Interviewer: The target is the ribonuclease P protein component from Chitinophagia: MSKIFTYQKKDKLKSRKQTQNLFSFGKSMTNAPLRLIYTLEKIETTDAANPMDLVLQAGVGAPTKQFKKAVQRNRVKRLLREAYRLAKPAFIAQLPLKDMRLNLFVLYMDTNVLPQSEINAKMVGLLNQLVKRIYGQA

The starting binder is a nanobody: QVQLVESGGGLVQAGGSLRLSCAASGITISDYAMAWYRQDPGKQRALVARIFLPDLTEYDDSVKGRFTISRDNAKNTVHLQMNSLKPEDTAVYYCNAKLALGRPDYWGQGTQVTVSS

This is the structural model for those sequences.
């Protein structure tokens, strides 16, 4: 199987420092069994004539509390990554942000692992909640 | 120059319906989150309904199930279908166009909706 679809290096959370910052200062929302944690920050740029497109980086997790074995965690993470891959194009289309960095992390918070199709729907619902929150803040 | 022009307001009896329209020029509404706000005397404008890109919607709890926001991209027009109207719905209604975060909003002039008991 190829690498995660278009889940390229630029799309991943790149460092332990970025991940720690996200969990320390991020805001959260829930669409059970999924929980999303995010930060949204302005990028300082010297070129006002050429605004940068949104820098979006995402990670997924299956907490050890819910999933004791690594095989279980890897399966859940794979389901989450596929759901995110499918939801991402519509999600990005809803957020034509410039000069912003959005870091997000999605956790699976239940021991009962839903089918892929239900996780896909939960991911879409969760990302839609985030869109509404982002517009509500402006 | 951006212009949002509301129409369709007026006087209606409780239980009746109105359809508000917002004709946009100077922008392409398919690029914007479009919304309806209301304003009561002495109060700030409050969100009634918003339609995001492309068609995700959001409603104030007081109007859910009674009001429907929609867009007609071909006519560059946004609508608010207002059913089962109540005297509490009496207000000036404004059309709004918004890009996400940090961009100026565009506003229409407002249209009066009056619901008599």
């Amino acid at each position: 199987m190829s690498k995660i679809f278009t889940y390229q290096k630029k799309d991943k959370l790149k460092s332990r420092k970025q991940t720690q910052n996200l969990f320390s200062f991020g805001k959260s929302m829930t669409n059970a069994p999924l929980r999303l944690i995010y930060t949204l920050e302005k990028i300082e740029t010297t070129d006002a004539a050429n605004p940068m497109d949104l820098v979006l980086q995402a990670g997924v997790g299956a907490p050890t509390k819910q999933f004791k074995k690594a095989v279980q965690r890897n399966r859940v993470k794979r389901l989450l990554r596929e759901a995110y891959r499918l939801a991402k194009p519509a999600f990005i289309a809803q957020l034509p942000l410039k000069d912003m960095r959005l870091n997000l992390f999605v956790l699976y918070m239940d021991t009962n692992v839903l089918p892929q199709s239900e996780i896909n729907a939960k991911m879409v619902g969760l990302l839609n909640q985030l869109v509404k929150r982002i517009y509500g803040q402006a | 120059q951006v212009q949002l022009v509301e129409s369709g307001g007026g006087l209606v009896q409780a239980g009746g319906s109105l359809r508000l329209s917002c004709a946009a020029s100077g922008i392409t509404i398919s690029d914007y989150a479009m919304a309806w706000y209301r304003q009561d005397p002495g109060k700030q404008r409050a969100l009634v309904a918003r339609i995001f890109l492309p068609d995700l919607t959001e409603y104030d709890d007081s109007v859910k199930g009674r009001f429907t926001i929609s867009r007609d991209n071909a006519k560059n027009t946004v609508h608010l279908q207002m059913n089962s109207l109540k005297p509490e719905d009496t207000a000036v209604y404004y059309c709004n166009a918004k890009l996400a975060l940090g961009r100026p909003d565009y506003w229409g002039q407002g249209t009066q909706v009056t619901v008599s008991s």

Designer: All structures and effects here are computed predictions, judged where the proteins meet, rather than measurements.

Interviewer: Numbering each chain sequentially, what happens in the first trial, with P54I and E58D in the binder's CDR2?

Designer: The calculation has no real preference, so the start remains the baseline. Binder P54 only grazes target Q94, as binder E58 does target K132. The variant cannot be placed reliably, which leaves its contacts unknown.

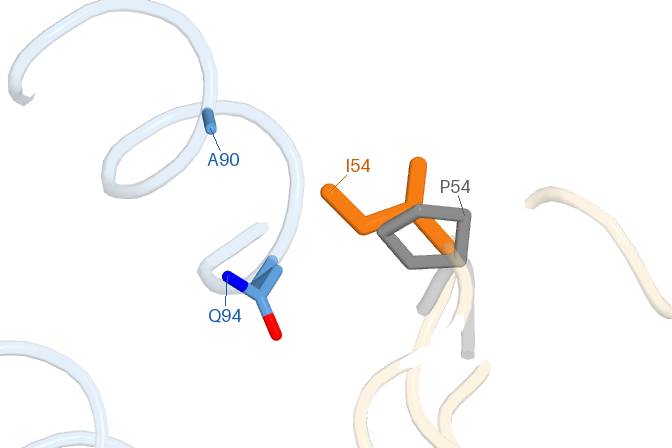
P54I beside target A90 and Q94, with the old side chain gray, the new one orange and target residues blue. Each close-up shows one of several predicted models, with close polar atoms joined by dashes; the discussion ignores those that don't recur across predictions.

Interviewer: What about P54I with K98R in CDR3?

Designer: That pair is favored, and becomes the baseline. I54 rests against target A90, A93 and Q94, and the backbones of both I54 and binder L53 now hydrogen-bond to Q94. Removing proline frees a backbone NH, which may help. Where K98 only brushed target Y135 and A138, R98 hydrogen-bonds to the Y135 backbone. Both positions gain contacts, so I can't credit either alone.

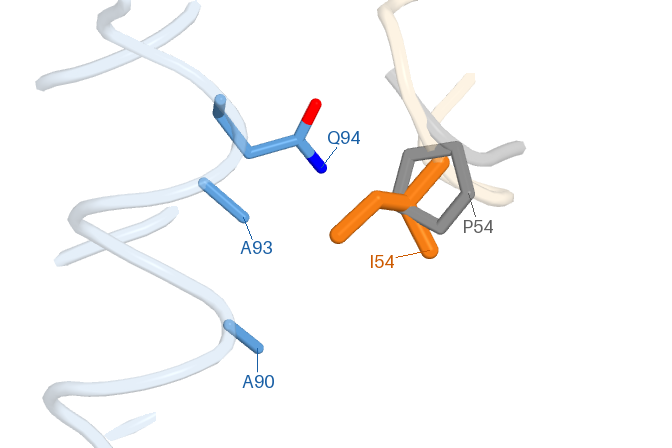
P54I with target A90, A93 and Q94.

Interviewer: Next come F52A and L56Y, both in CDR2.

Designer: The calculation strongly disfavors them, and finds no dependable pose. In the baseline, F52 lies against target V131, K132 and Y135, and L56 against N128, V131 and K132. Alanine probably leaves a hollow on this helix, while tyrosine may crowd it.

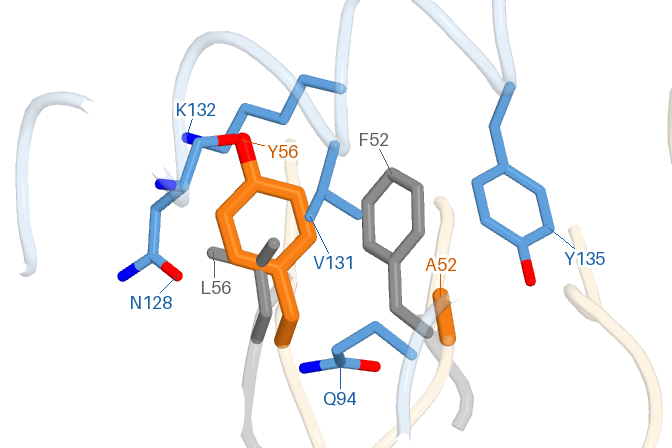
F52A and L56Y, overlaid on the baseline pose, with target N128, V131, K132 and Y135.

Interviewer: And L99F with A100V, in CDR3?

Designer: They are strongly favored, and both carry forward. L99 hardly reached target Y135, whereas F99 packs against target P96. V100 keeps alanine's contact with Y135 and adds target L95, P96 and L97. The larger nonpolar side chains plausibly bury more of this hydrophobic loop, though their shares can't be separated.

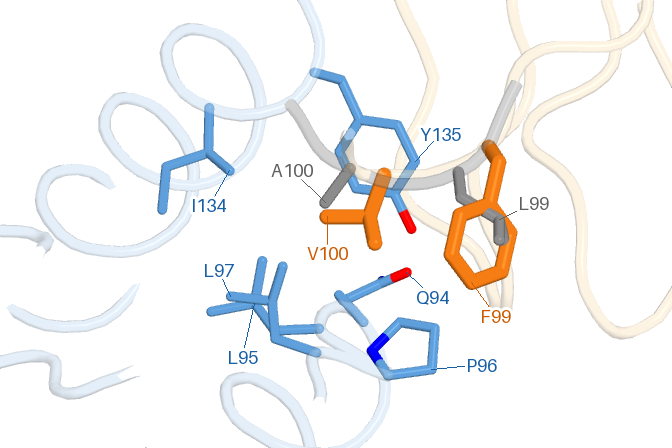
L99F and A100V with target L95, P96, L97 and Y135.

Interviewer: Back in CDR2, how do L53H and I54G fare?

Designer: They are heavily disfavored. H53 still meets target Q94 and P96 but lacks leucine's backbone hydrogen bond to Q94. G54 keeps its own bond but gives up isoleucine's packing on target A93 and Q94. Binder F99 and V100 also lose P96, and V100 loses L95, suggesting that the disturbance spreads to CDR3.

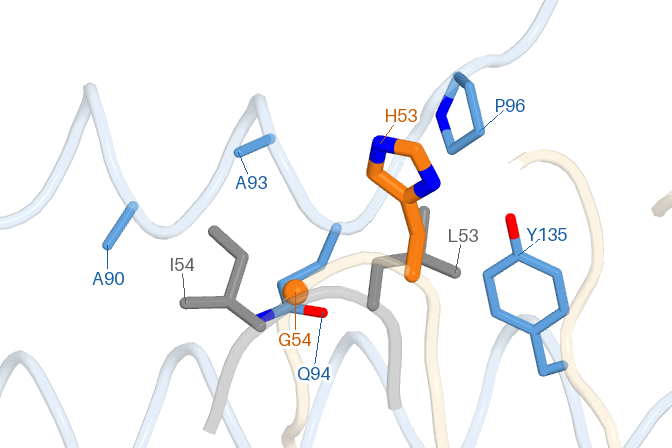
L53H and I54G with target A93, Q94 and P96.

Interviewer: Suppose CDR3 takes L101Y and D105V.

Designer: The calculation disfavors that, so the baseline stays. Y101 keeps leucine's contact with target L97 and adds target M100, while position 105 makes no lasting contact either way. The contacts don't explain this setback.

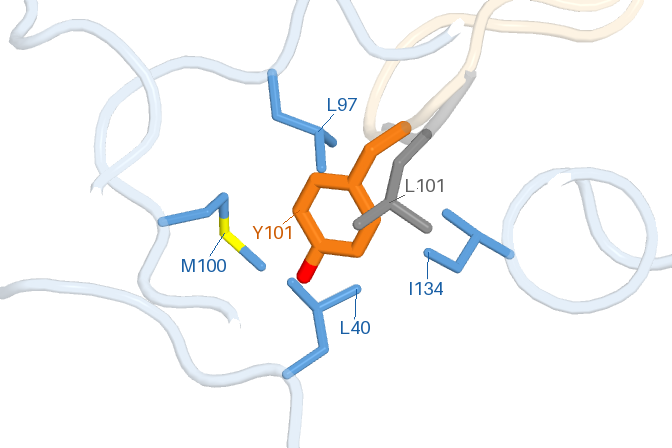
L101Y with target L40, L97, M100 and I134.

Interviewer: What does F52A do alongside L53I?

Designer: This trial is strongly disfavored, with no trustworthy pose. The ring covering target V131, K132 and Y135 is gone again. Isoleucine also branches closer to the backbone than leucine, which might disturb position 53's hydrogen bond to target Q94.

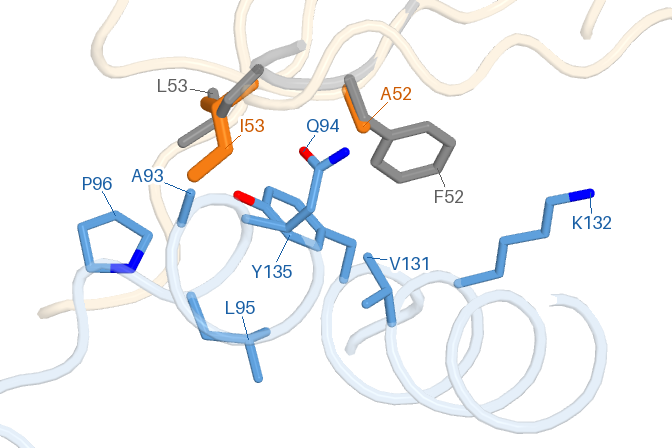
F52A and L53I, overlaid on the baseline pose, with target Q94, P96, V131, K132 and Y135.

Interviewer: How about L53F, with R103Y in CDR3?

Designer: The pair is disfavored by a wide margin. F53 keeps target Q94 and P96 and reaches Y135, and binder R50 picks up target G136. But position 53's backbone bond disappears, along with F99's contact with target P96 and V100's with L95 and P96. Position 103 stays without a steady contact, so I suspect the bulkier ring at 53 shifts the fit.

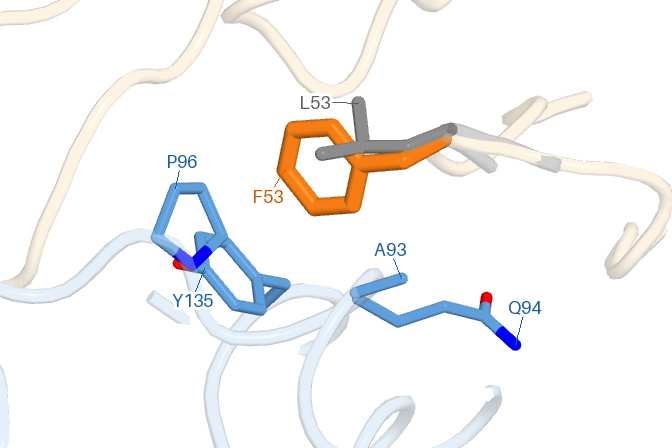
L53F with target A93, Q94, P96 and Y135.

Interviewer: What follows from A33P in CDR1 and L101F?

Designer: The calculation strongly disfavors them and cannot settle on a pose. Binder A33 normally sits against target Y135, and L101 against target L97. Proline could distort the backbone, or phenylalanine could fit poorly, but that is conjecture.

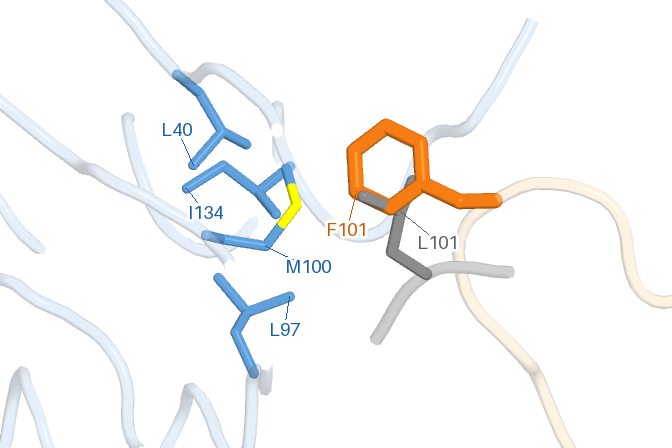
L101F, overlaid on the baseline pose, with target L40, L97, M100 and I134.

Interviewer: And L53Y together with F99M?

Designer: These are heavily disfavored, again without a reliable pose. Both original side chains lean on target P96, and L53 also bonds to Q94. Adding bulk on one side of that proline while removing a ring on the other may spoil the fit.

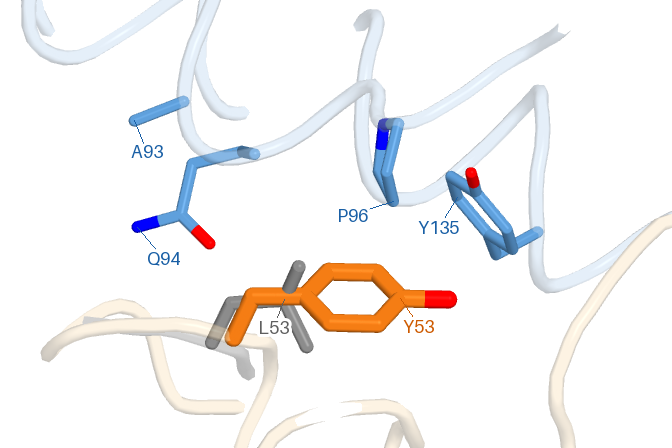
L53Y with target A93, Q94, P96 and Y135.

Interviewer: Take D31T in CDR1 with F52Y.

Designer: The calculation favors this pair, making it the new baseline. T31 just brushes target P96, where aspartate had no steady contact. Y52 covers target V131, K132 and Y135 as phenylalanine did. Shedding a charge near a nonpolar loop or adding a hydroxyl might help, but such similar contacts don't establish why.

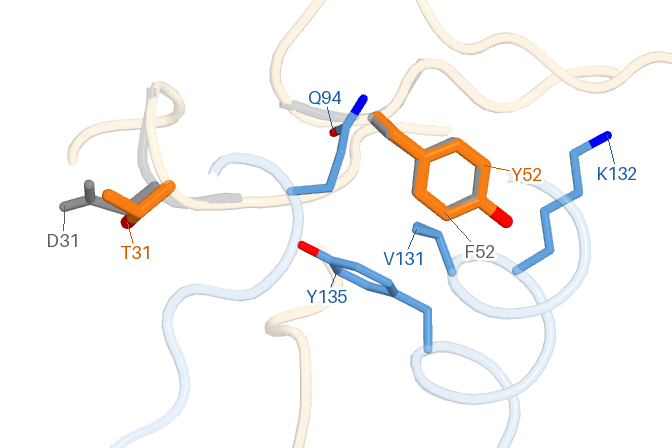
D31T and F52Y with target Q94, V131, K132 and Y135.

Interviewer: What if L53I is paired with F99D?

Designer: That is strongly disfavored. I53 touches target P96 and Y135 but loses leucine's packing and hydrogen bond with Q94. D99 leaves P96 and only grazes Y135, and binder R98 no longer packs on Y135. A short, charged side chain is probably a poor substitute for a ring against proline.

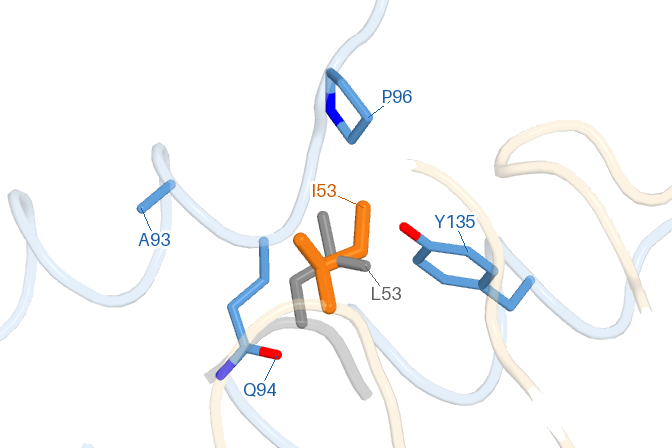
L53I with target A93, Q94, P96 and Y135.

Interviewer: Where do Y52V and L101T lead?

Designer: To a heavily disfavored design whose placement is uncertain. Valine probably can't span target V131, K132 and Y135 as tyrosine does, and threonine offers target L97 less hydrophobic surface than leucine.

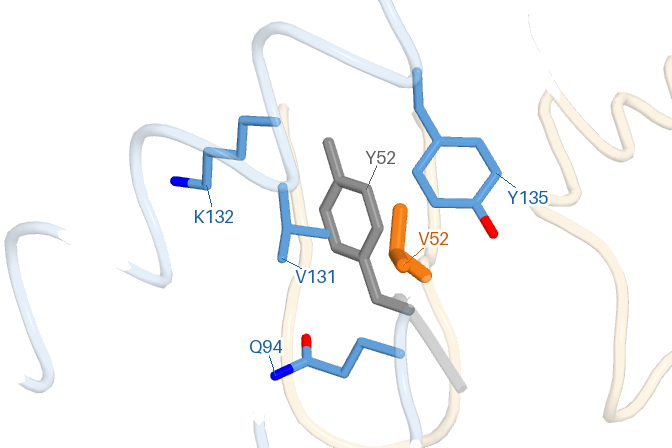
Y52V with target Q94, V131, K132 and Y135.

Interviewer: And Y52T with L56F?

Designer: The calculation disfavors them strongly and yields no credible pose. Y52 and L56 share target V131 and K132, and a ring at 56 apparently doesn't compensate for removing the one at 52.

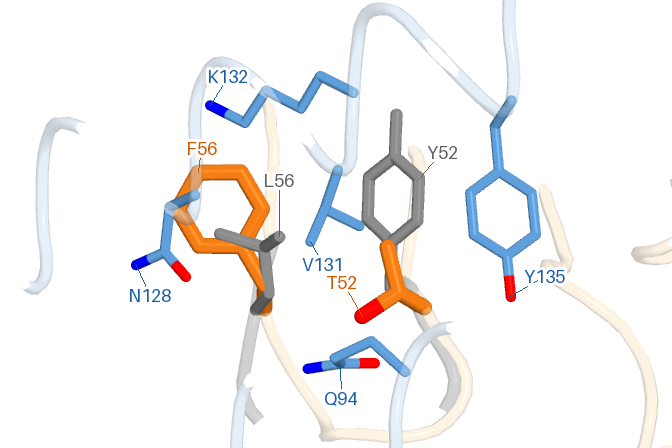
Y52T and L56F, overlaid on the baseline pose, with target N128, V131, K132 and Y135.

Interviewer: What about A33L with Y52F?

Designer: It is disfavored by a large margin. L33 still touches target Y135, and F52 keeps K132 and Y135 but loses V131. Binder T57 gains a backbone hydrogen bond to K132, yet R98 slips off Y135, F99 off target P96 and V100 off target L95. Since F52 reached V131 in earlier baselines, crowding by L33 seems the likelier cause, though it isn't isolated.

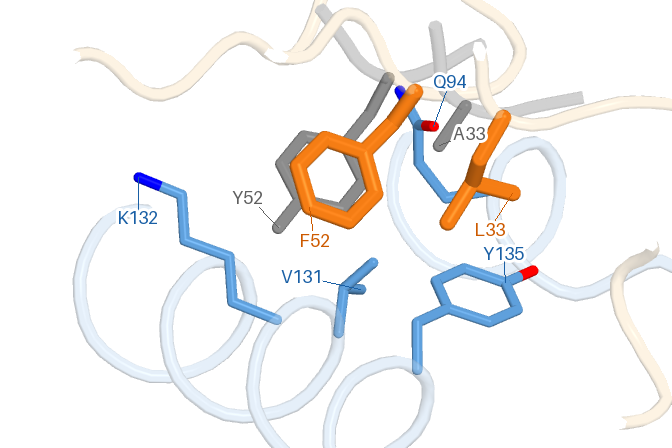
A33L and Y52F with target Q94, V131, K132 and Y135.

Interviewer: Which design comes out best overall?

Designer: The one carrying D31T, F52Y, P54I, K98R, L99F and A100V. It is strongly favored over the start, and its interface is confidently predicted: QVQLVESGGGLVQAGGSLRLSCAASGITISTYAMAWYRQDPGKQRALVARIYLIDLTEYDDSVKGRFTISRDNAKNTVHLQMNSLKPEDTAVYYCNARFVLGRPDYWGQGTQVTVSS

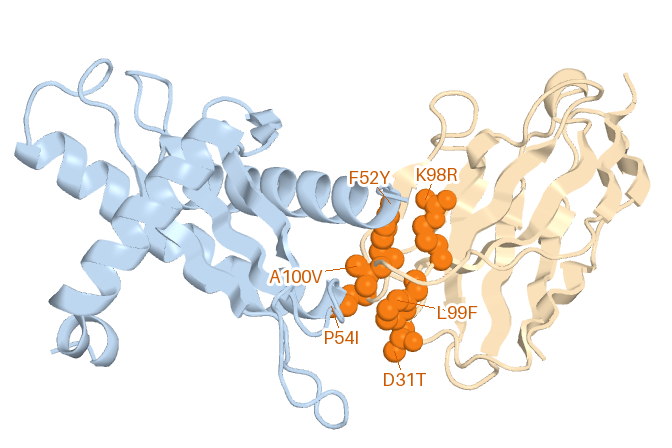
The final complex, with the target pale blue, the binder pale orange and side chains differing from the start as orange spheres.

Interviewer: So what does this target want from a binder?

Designer: The predictions favor close, largely nonpolar coverage of target Q94 through L97 and the helix face from N128 to Y135. Against that helix, they favor an aromatic ring at binder 52, leucine at 56, a small alanine at 33 and arginine at 98. On the other patch, they favor L53 and I54 with their backbone bonds to Q94, F99 against P96, V100 bridging the loop and Y135, and L101 against L97.

They disfavor designs that shrink 52, replace L53, enlarge 33 or 56, put glycine at 54 or charge at 99, or swap L101 for a ring or threonine. Every replacement came paired, so these individual preferences are inferences. Finally, they suggest avoiding new contacts that come at the expense of the Q94 bonds or the packing around P96.